# Mutating a nanobody against TraK

TraK is a conjugal transfer protein from Aeromonas, and the sequence used here may cover just one domain. The binder was a 120-residue nanobody, numbered sequentially along its chain rather than by an antibody scheme.

Target sequence: MTTKFEQEITAYMSRELESGSLKRADYPAAFLLARTDVMDAMEAGYDLKTIWEFLRETGRIPFRYETFLKYVRKYITERTEGGSTVCSLASK

Starting nanobody: EVQLAESGGGLVEPGGSLRLSCAASGRTFDIYLMGWGRQAPGKQRELVATILSSGRTGYVDSVKGRFTISRDNAKNTVYLQMNSLKPEDTAVYYCNALSDDDDGVSLSSWGQGTQVTVSS

A model of the two together, with the target as the first chain:
Amino acid sequence: MTTKFEQEITAYMSRELESGSLKRADYPAAFLLARTDVMDAMEAGYDLKTIWEFLRETGRIPFRYETFLKYVRKYITERTEGGSTVCSLASK
Amino acid sequence: EVQLAESGGGLVEPGGSLRLSCAASGRTFDIYLMGWGRQAPGKQRELVATILSSGRTGYVDSVKGRFTISRDNAKNTVYLQMNSLKPEDTAVYYCNALSDDDDGVSLSSWGQGTQVTVSS
Repeated sequence: MTTKFEQEITAYMSRELESGSLKRADYPAAFLLARTDVMDAMEAGYDLKTIWEFLRETGRIPFRYETFLKYVRKYITERTEGGSTVCSLASK
Repeated sequence: EVQLAESGGGLVEPGGSLRLSCAASGRTFDIYLMGWGRQAPGKQRELVATILSSGRTGYVDSVKGRFTISRDNAKNTVYLQMNSLKPEDTAVYYCNALSDDDDGVSLSSWGQGTQVTVSS
């Protein structure tokens, strides 16, 4: 996330989370804005629970760990499973 | 990757109006957020307005009450109605979409943009 535009979108989503305005239909957008950071943290060896706790504490996502795992599976491991074993980190 | 086509820019007098359009193409992707950014000469691209898939909208303070973002989900198209235009609104306007396409998830690549010039 390196552009002013991307930083501003992320800040907008964080404000929506903080105010309680973000609807469940918009949870995927919150995850997807953090997706690259999640992937980078996984590659660096952080476990998924630590990543989830960090994103919750920094106001990037509103959802429980089980929901976070579903999004990791849907948007990361299922998209990168062209022969990779990284998906073994996602809990079912 | 999602492909975006901006249109509707032009030259307009202060106080005038323009309606920008941005059509997203692609059949198999979901679009979770669409938005407009703008870039004035010598400045970084900045956010103008966003619309979530829920229909919820957000605006930067400098355009609140003057600009309205809307979305036609059936056409994967976002619009920016710009009223009461001021010279400081002069910029190239770009749209962007947060989508999950075949190459992964990202805000889309920036296209050519559409020039909006507000001068008398």

The site was mostly helical, including TraK's F5, I9 and Y12 on one stretch and D26, A29, L32 and L33 on another, with loop residues such as S21 and K23 between them. All structures and outcomes here were computed, and no affinity was measured. At each step, a script mutated the best design so far, and the variant was compared with that design.

## Step 1: L52Q

In complex with TraK, the L52Q variant was predicted to have reduced affinity. The CDR2 leucine had rested against the target's Y12, M13 and D26, and with glutamine no reliable pose emerged. A long polar side chain may have suited that partly greasy spot poorly.

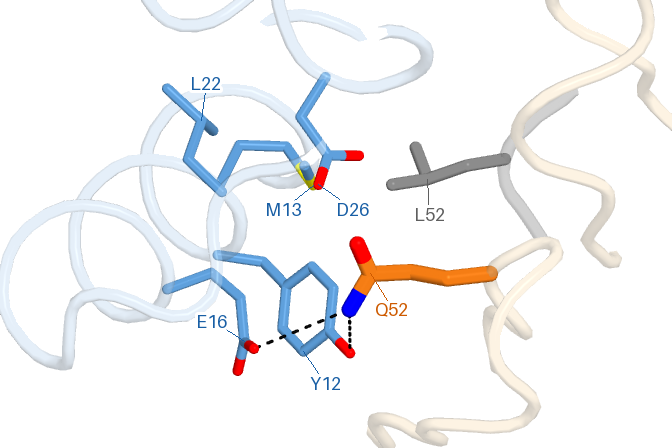
L52Q near TraK's Y12, M13 and D26, with the old side chain in gray, the new one in orange and target residues in blue. The close-ups each come from a single predicted structure, whose polar contacts are dashed; only those that persist from model to model count as bonds in the text.

## Step 2: L52T/S53A/R56I

L52T/S53A/R56I came out as probably indistinguishable from the best design so far in predicted binding. In CDR2, T52 swapped leucine's packing for a hydrogen bond to TraK's D26, while A53 kept only its backbone bond to that residue. I56 gave up arginine's salt bridge with the target's E16, but lay against E16, S21 and L22 and made a backbone hydrogen bond to Y12. Gains and losses may have canceled, and the starting design stayed.

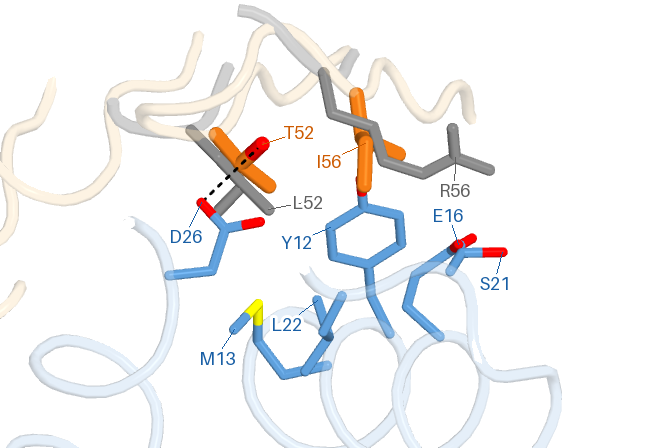
R56I and L52T beside TraK's Y12, E16, S21, L22 and D26.

## Step 3: Y32D/L52Q/L98V

For Y32D/L52Q/L98V, predicted affinity fell, and the binder could not be placed with confidence. Y32 in CDR1 and L98 in CDR3 had covered a nonpolar patch around TraK's A29 and L32. Since L52Q had already hurt alone, this said little about the other two mutations.

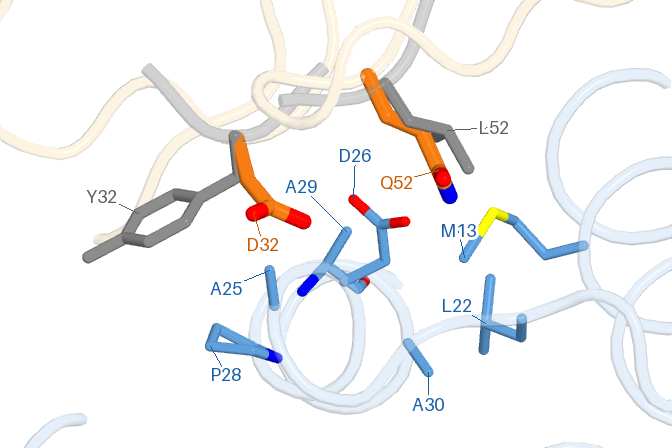
Y32D and L52Q with TraK's M13, D26, P28 and A29.

## Step 4: G58M

G58M weakened predicted binding and left no dependable pose. This CDR2 glycine had only grazed the target's Y12. Methionine may have crowded the ring, or the backbone may have needed glycine's freedom.

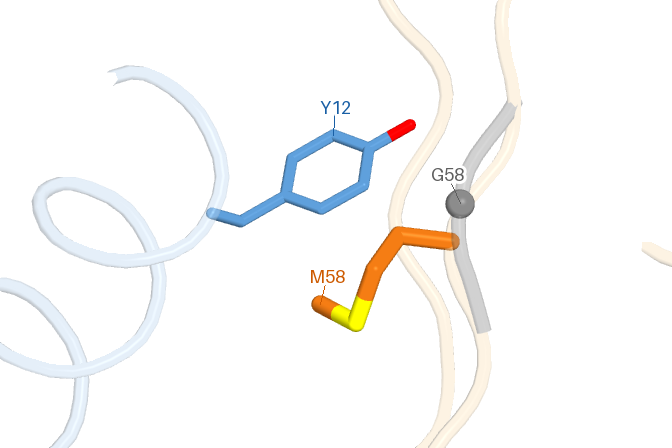
G58M next to TraK's Y12.

## Step 5: L107G

Here L107G raised predicted binding and was carried forward. The CDR3 leucine had touched TraK's F5, E6 and I9, whereas glycine made no lasting contact. Two hydrogen bonds appeared in the framework, however: Q44 to the backbone of the target's K4, and R45 to its F5, backbone to backbone. Removing the leucine perhaps let this end of the helix settle closer.

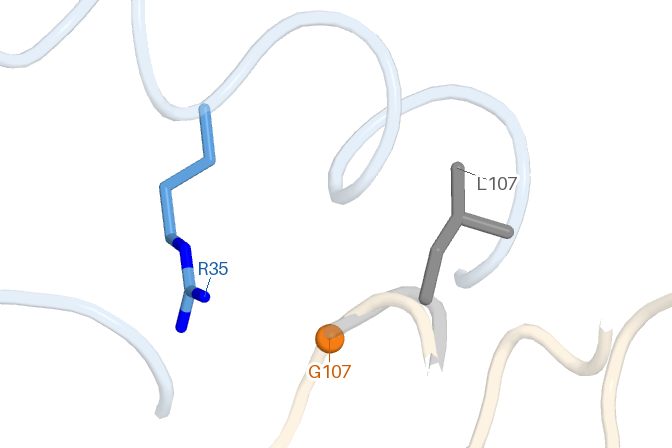
L107G shown with TraK's R35.

## Step 6: Y32G/L52F/S53T

The Y32G/L52F/S53T variant was predicted to have sharply reduced affinity, with no trustworthy pose. It removed the CDR1 ring that lay over TraK's P28, A29 and L32, and enlarged two CDR2 residues beside the target's D26. Crowding was plausible, but no single mutation could be blamed.

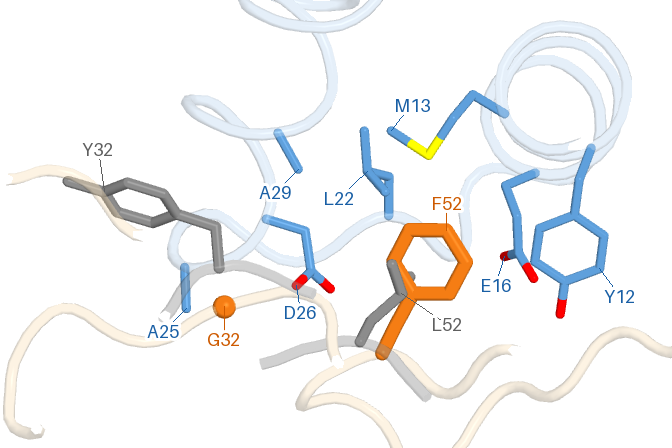
L52F and Y32G near TraK's Y12, M13, D26 and A29.

## Step 7: N96S

N96S was probably looser than the best design so far, according to the prediction. Serine at this CDR3 position still touched TraK's F5, but the binder's Q44 lost its hold on K4, and R45 lost its bond to F5. Asparagine may have helped position the helix for those framework contacts.

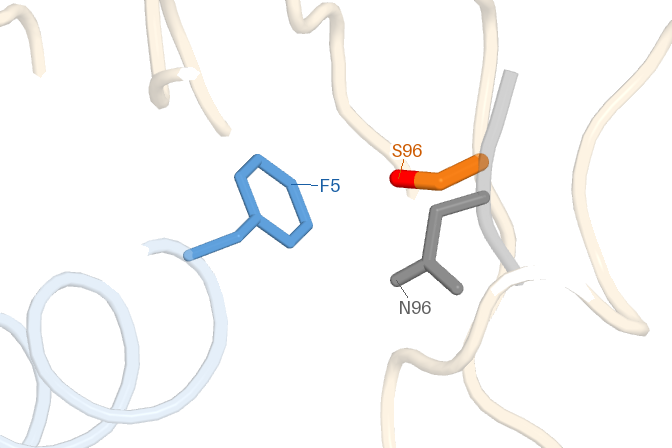
N96S beside TraK's F5.

## Step 8: T50V/R56I/S108Y

For T50V/R56I/S108Y, predicted affinity rose, and all three mutations were kept. In CDR2, valine replaced threonine's hydroxyl with a methyl group and reached TraK's I9 as well as Y12. I56 gave up the salt bridge to the target's E16 and the hydrogen bond to S21, and leaned on S21 and L22. In CDR3, S108 had made no consistent contact, while tyrosine met TraK's F5 and L33. Broader hydrophobic contact was a likely explanation, though this step could not divide the credit.

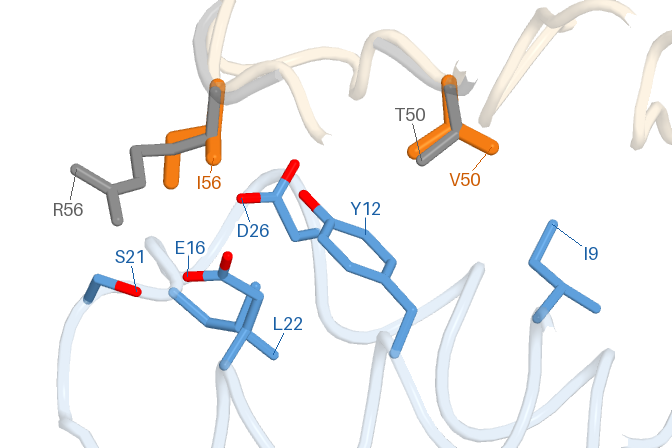
R56I and T50V with TraK's I9, Y12, E16, S21 and L22.

## Step 9: L33Q/S53A/V105G

L33Q/S53A/V105G improved predicted binding and became the best design so far. The binder's L33, in CDR1, had packed against TraK's I9, whereas glutamine only brushed I9 and M13. A53 kept serine's contacts with the target's A25 and D26. In CDR3, V105 had hardly reached the target's R79, but glycine made a backbone hydrogen bond to R35. The binder's Y32 also gained packing against TraK's Y75. A more flexible CDR3 may have helped, but none of these mutations was tested alone.

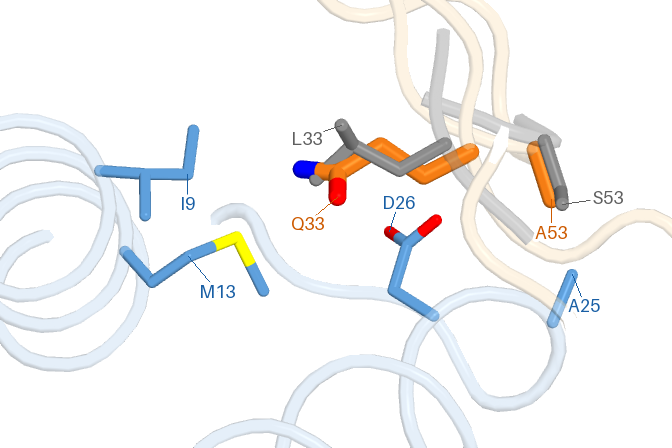
S53A and L33Q near TraK's I9, M13, A25 and D26.

## Step 10: L52T

Here L52T kept predicted binding about steady and was not adopted. Threonine again traded packing on TraK's Y12, M13 and D26 for a hydrogen bond to D26, and the binder's I56 picked up contact with the target's L22. Position 52 thus seemed to accept either leucine's packing or a short hydrogen-bond donor, even though the longer glutamine had fared poorly.

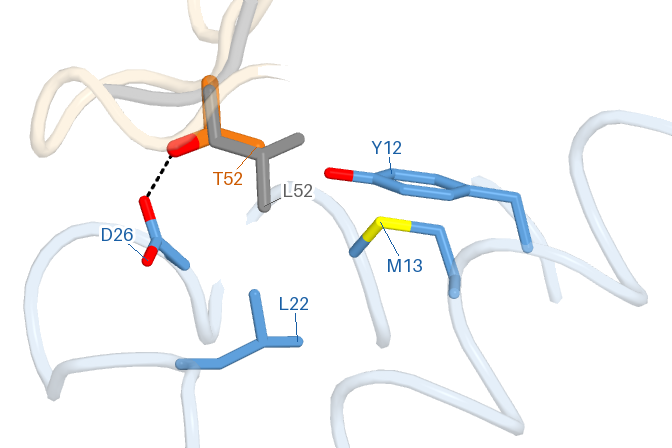
L52T among TraK's Y12, M13, L22 and D26.

## Step 11: V50L

The V50L variant was computed to have lower affinity. Leucine kept valine's contact with TraK's Y12 but lost I9. Backbone hydrogen bonds also vanished on both sides of the site, from the binder's R45 to the target's F5 and from A53 to D26. The longer side chain may have nudged the partners apart.

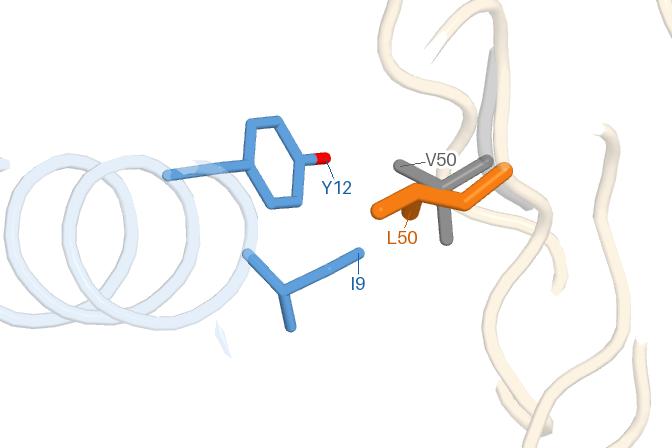
V50L beside TraK's I9 and Y12.

## Step 12: Y108L

Y108L was predicted to be much looser than the best design so far. Tyrosine had spanned TraK's F5 and L33, but leucine reached only F5. The framework hydrogen bonds from Q44 and R45 disappeared, as did the packing of the binder's Y32 on the target's Y75. Hydrophobicity alone apparently could not replace the ring's reach.

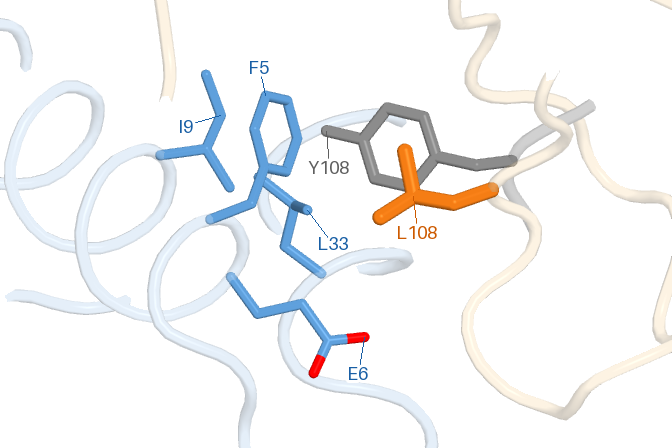
Y108L with TraK's F5, E6, I9 and L33.

## Step 13: Y108S

For Y108S, predicted affinity fell steeply, and no convincing pose remained. This reversal isolated one mutation from step 8 and suggested that the design now depended on tyrosine bridging TraK's F5 and L33. Earlier designs had docked with serine here, so its cost probably depended on the other changes.

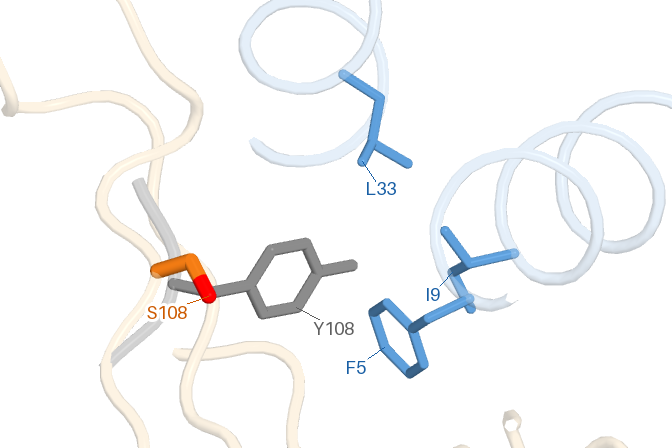
Y108S near TraK's F5, I9 and L33.

## Step 14: S54W

S54W greatly weakened predicted binding, leaving the pose uncertain. This CDR2 serine had sat against TraK's K23 and hydrogen-bonded to D26 through both backbone and side chain. Tryptophan removed the hydroxyl and added bulk where there was probably little room.

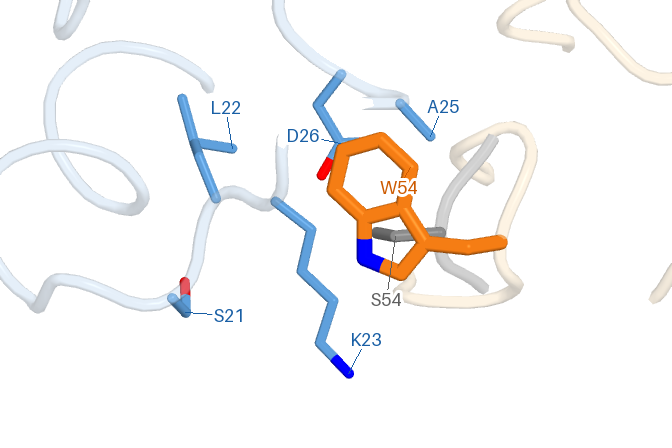
S54W beside TraK's K23, A25 and D26.

## Step 15: Y32A

Here Y32A raised predicted binding and was retained. The CDR1 tyrosine had packed against TraK's P28, A29, L32 and Y75 and hydrogen-bonded to Y75. Alanine kept only P28 and A29, so the contacts did not explain the gain. Glycine and aspartate had been tried here only alongside other mutations, which prevented a fair comparison.

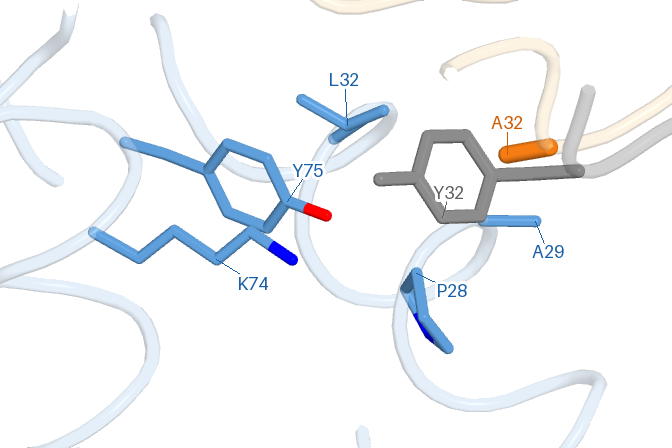
Y32A with TraK's P28, A29, L32 and Y75.

## Step 16: A53L/L98H/Y108D

The A53L/L98H/Y108D variant was predicted to lose a great deal of affinity and had no reliable pose. It added bulk beside TraK's A25, put a polar ring where leucine had met the target's A29, L32 and L33, and placed a charge where tyrosine had covered F5, I9 and L33. Given the earlier results at position 108, losing that tyrosine might have been enough by itself.

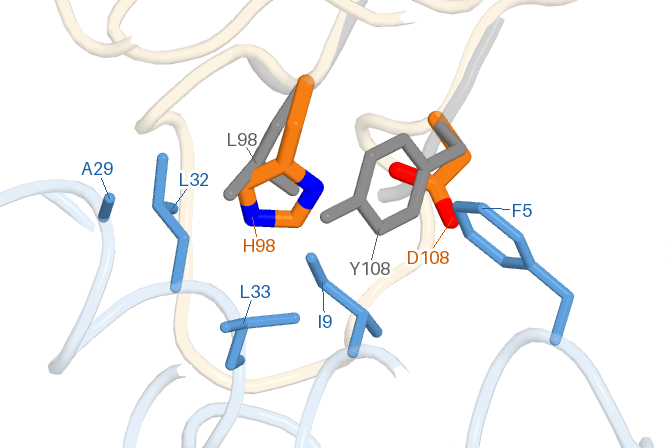
L98H and Y108D near TraK's F5, I9, A29, L32 and L33.

## Step 17: S54L

S54L was expected to be far looser than the best design so far, and its placement was unresolved. Like tryptophan, leucine was larger than serine and lacked the hydroxyl that had bonded to TraK's D26. Either difference could have accounted for both results.

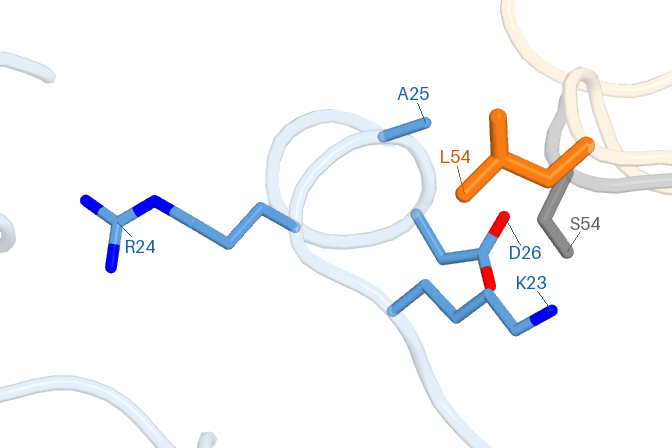
S54L beside TraK's K23, R24, A25 and D26.

## The final design

The best design overall came from step 15 and carried Y32A/L33Q/T50V/S53A/R56I/V105G/L107G/S108Y. It had a confidently modeled interface and was predicted to bind far better than the starting nanobody.

Final sequence: EVQLAESGGGLVEPGGSLRLSCAASGRTFDIAQMGWGRQAPGKQRELVAVILASGITGYVDSVKGRFTISRDNAKNTVYLQMNSLKPEDTAVYYCNALSDDDDGGSGYSWGQGTQVTVSS

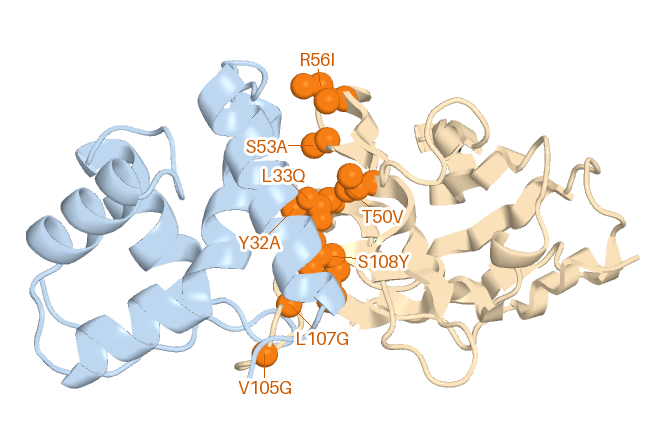
The final complex, with TraK in pale blue, the binder in pale orange and side chains that differ from the start as orange spheres.

## What TraK wants from a binder

The predictions favored hydrophobic cover over TraK's F5, I9 and L33, with a large ring at binder position 108 as the best-supported choice. Valine at 50 suited the target's I9 and Y12. The binder's L47, L98 and W110 supplied further packing, although none was tested alone.

Polar contacts framed that core. The binder's S54 and the backbone of A53 held TraK's D26, and position 52 accepted leucine or threonine. Framework residues Q44 and R45 bonded to the target's backbone at K4 and F5, apparently helped by N96. The binder's D100, never varied, paired with TraK's R35 and R79.

Elsewhere the predictions favored small side chains: alanine at binder position 32 and glycine at 58 and 107. They argued against large hydrophobic residues at 54, methionine at 58, leucine at 50, glutamine at 52, serine at 96, and giving up the tyrosine at 108.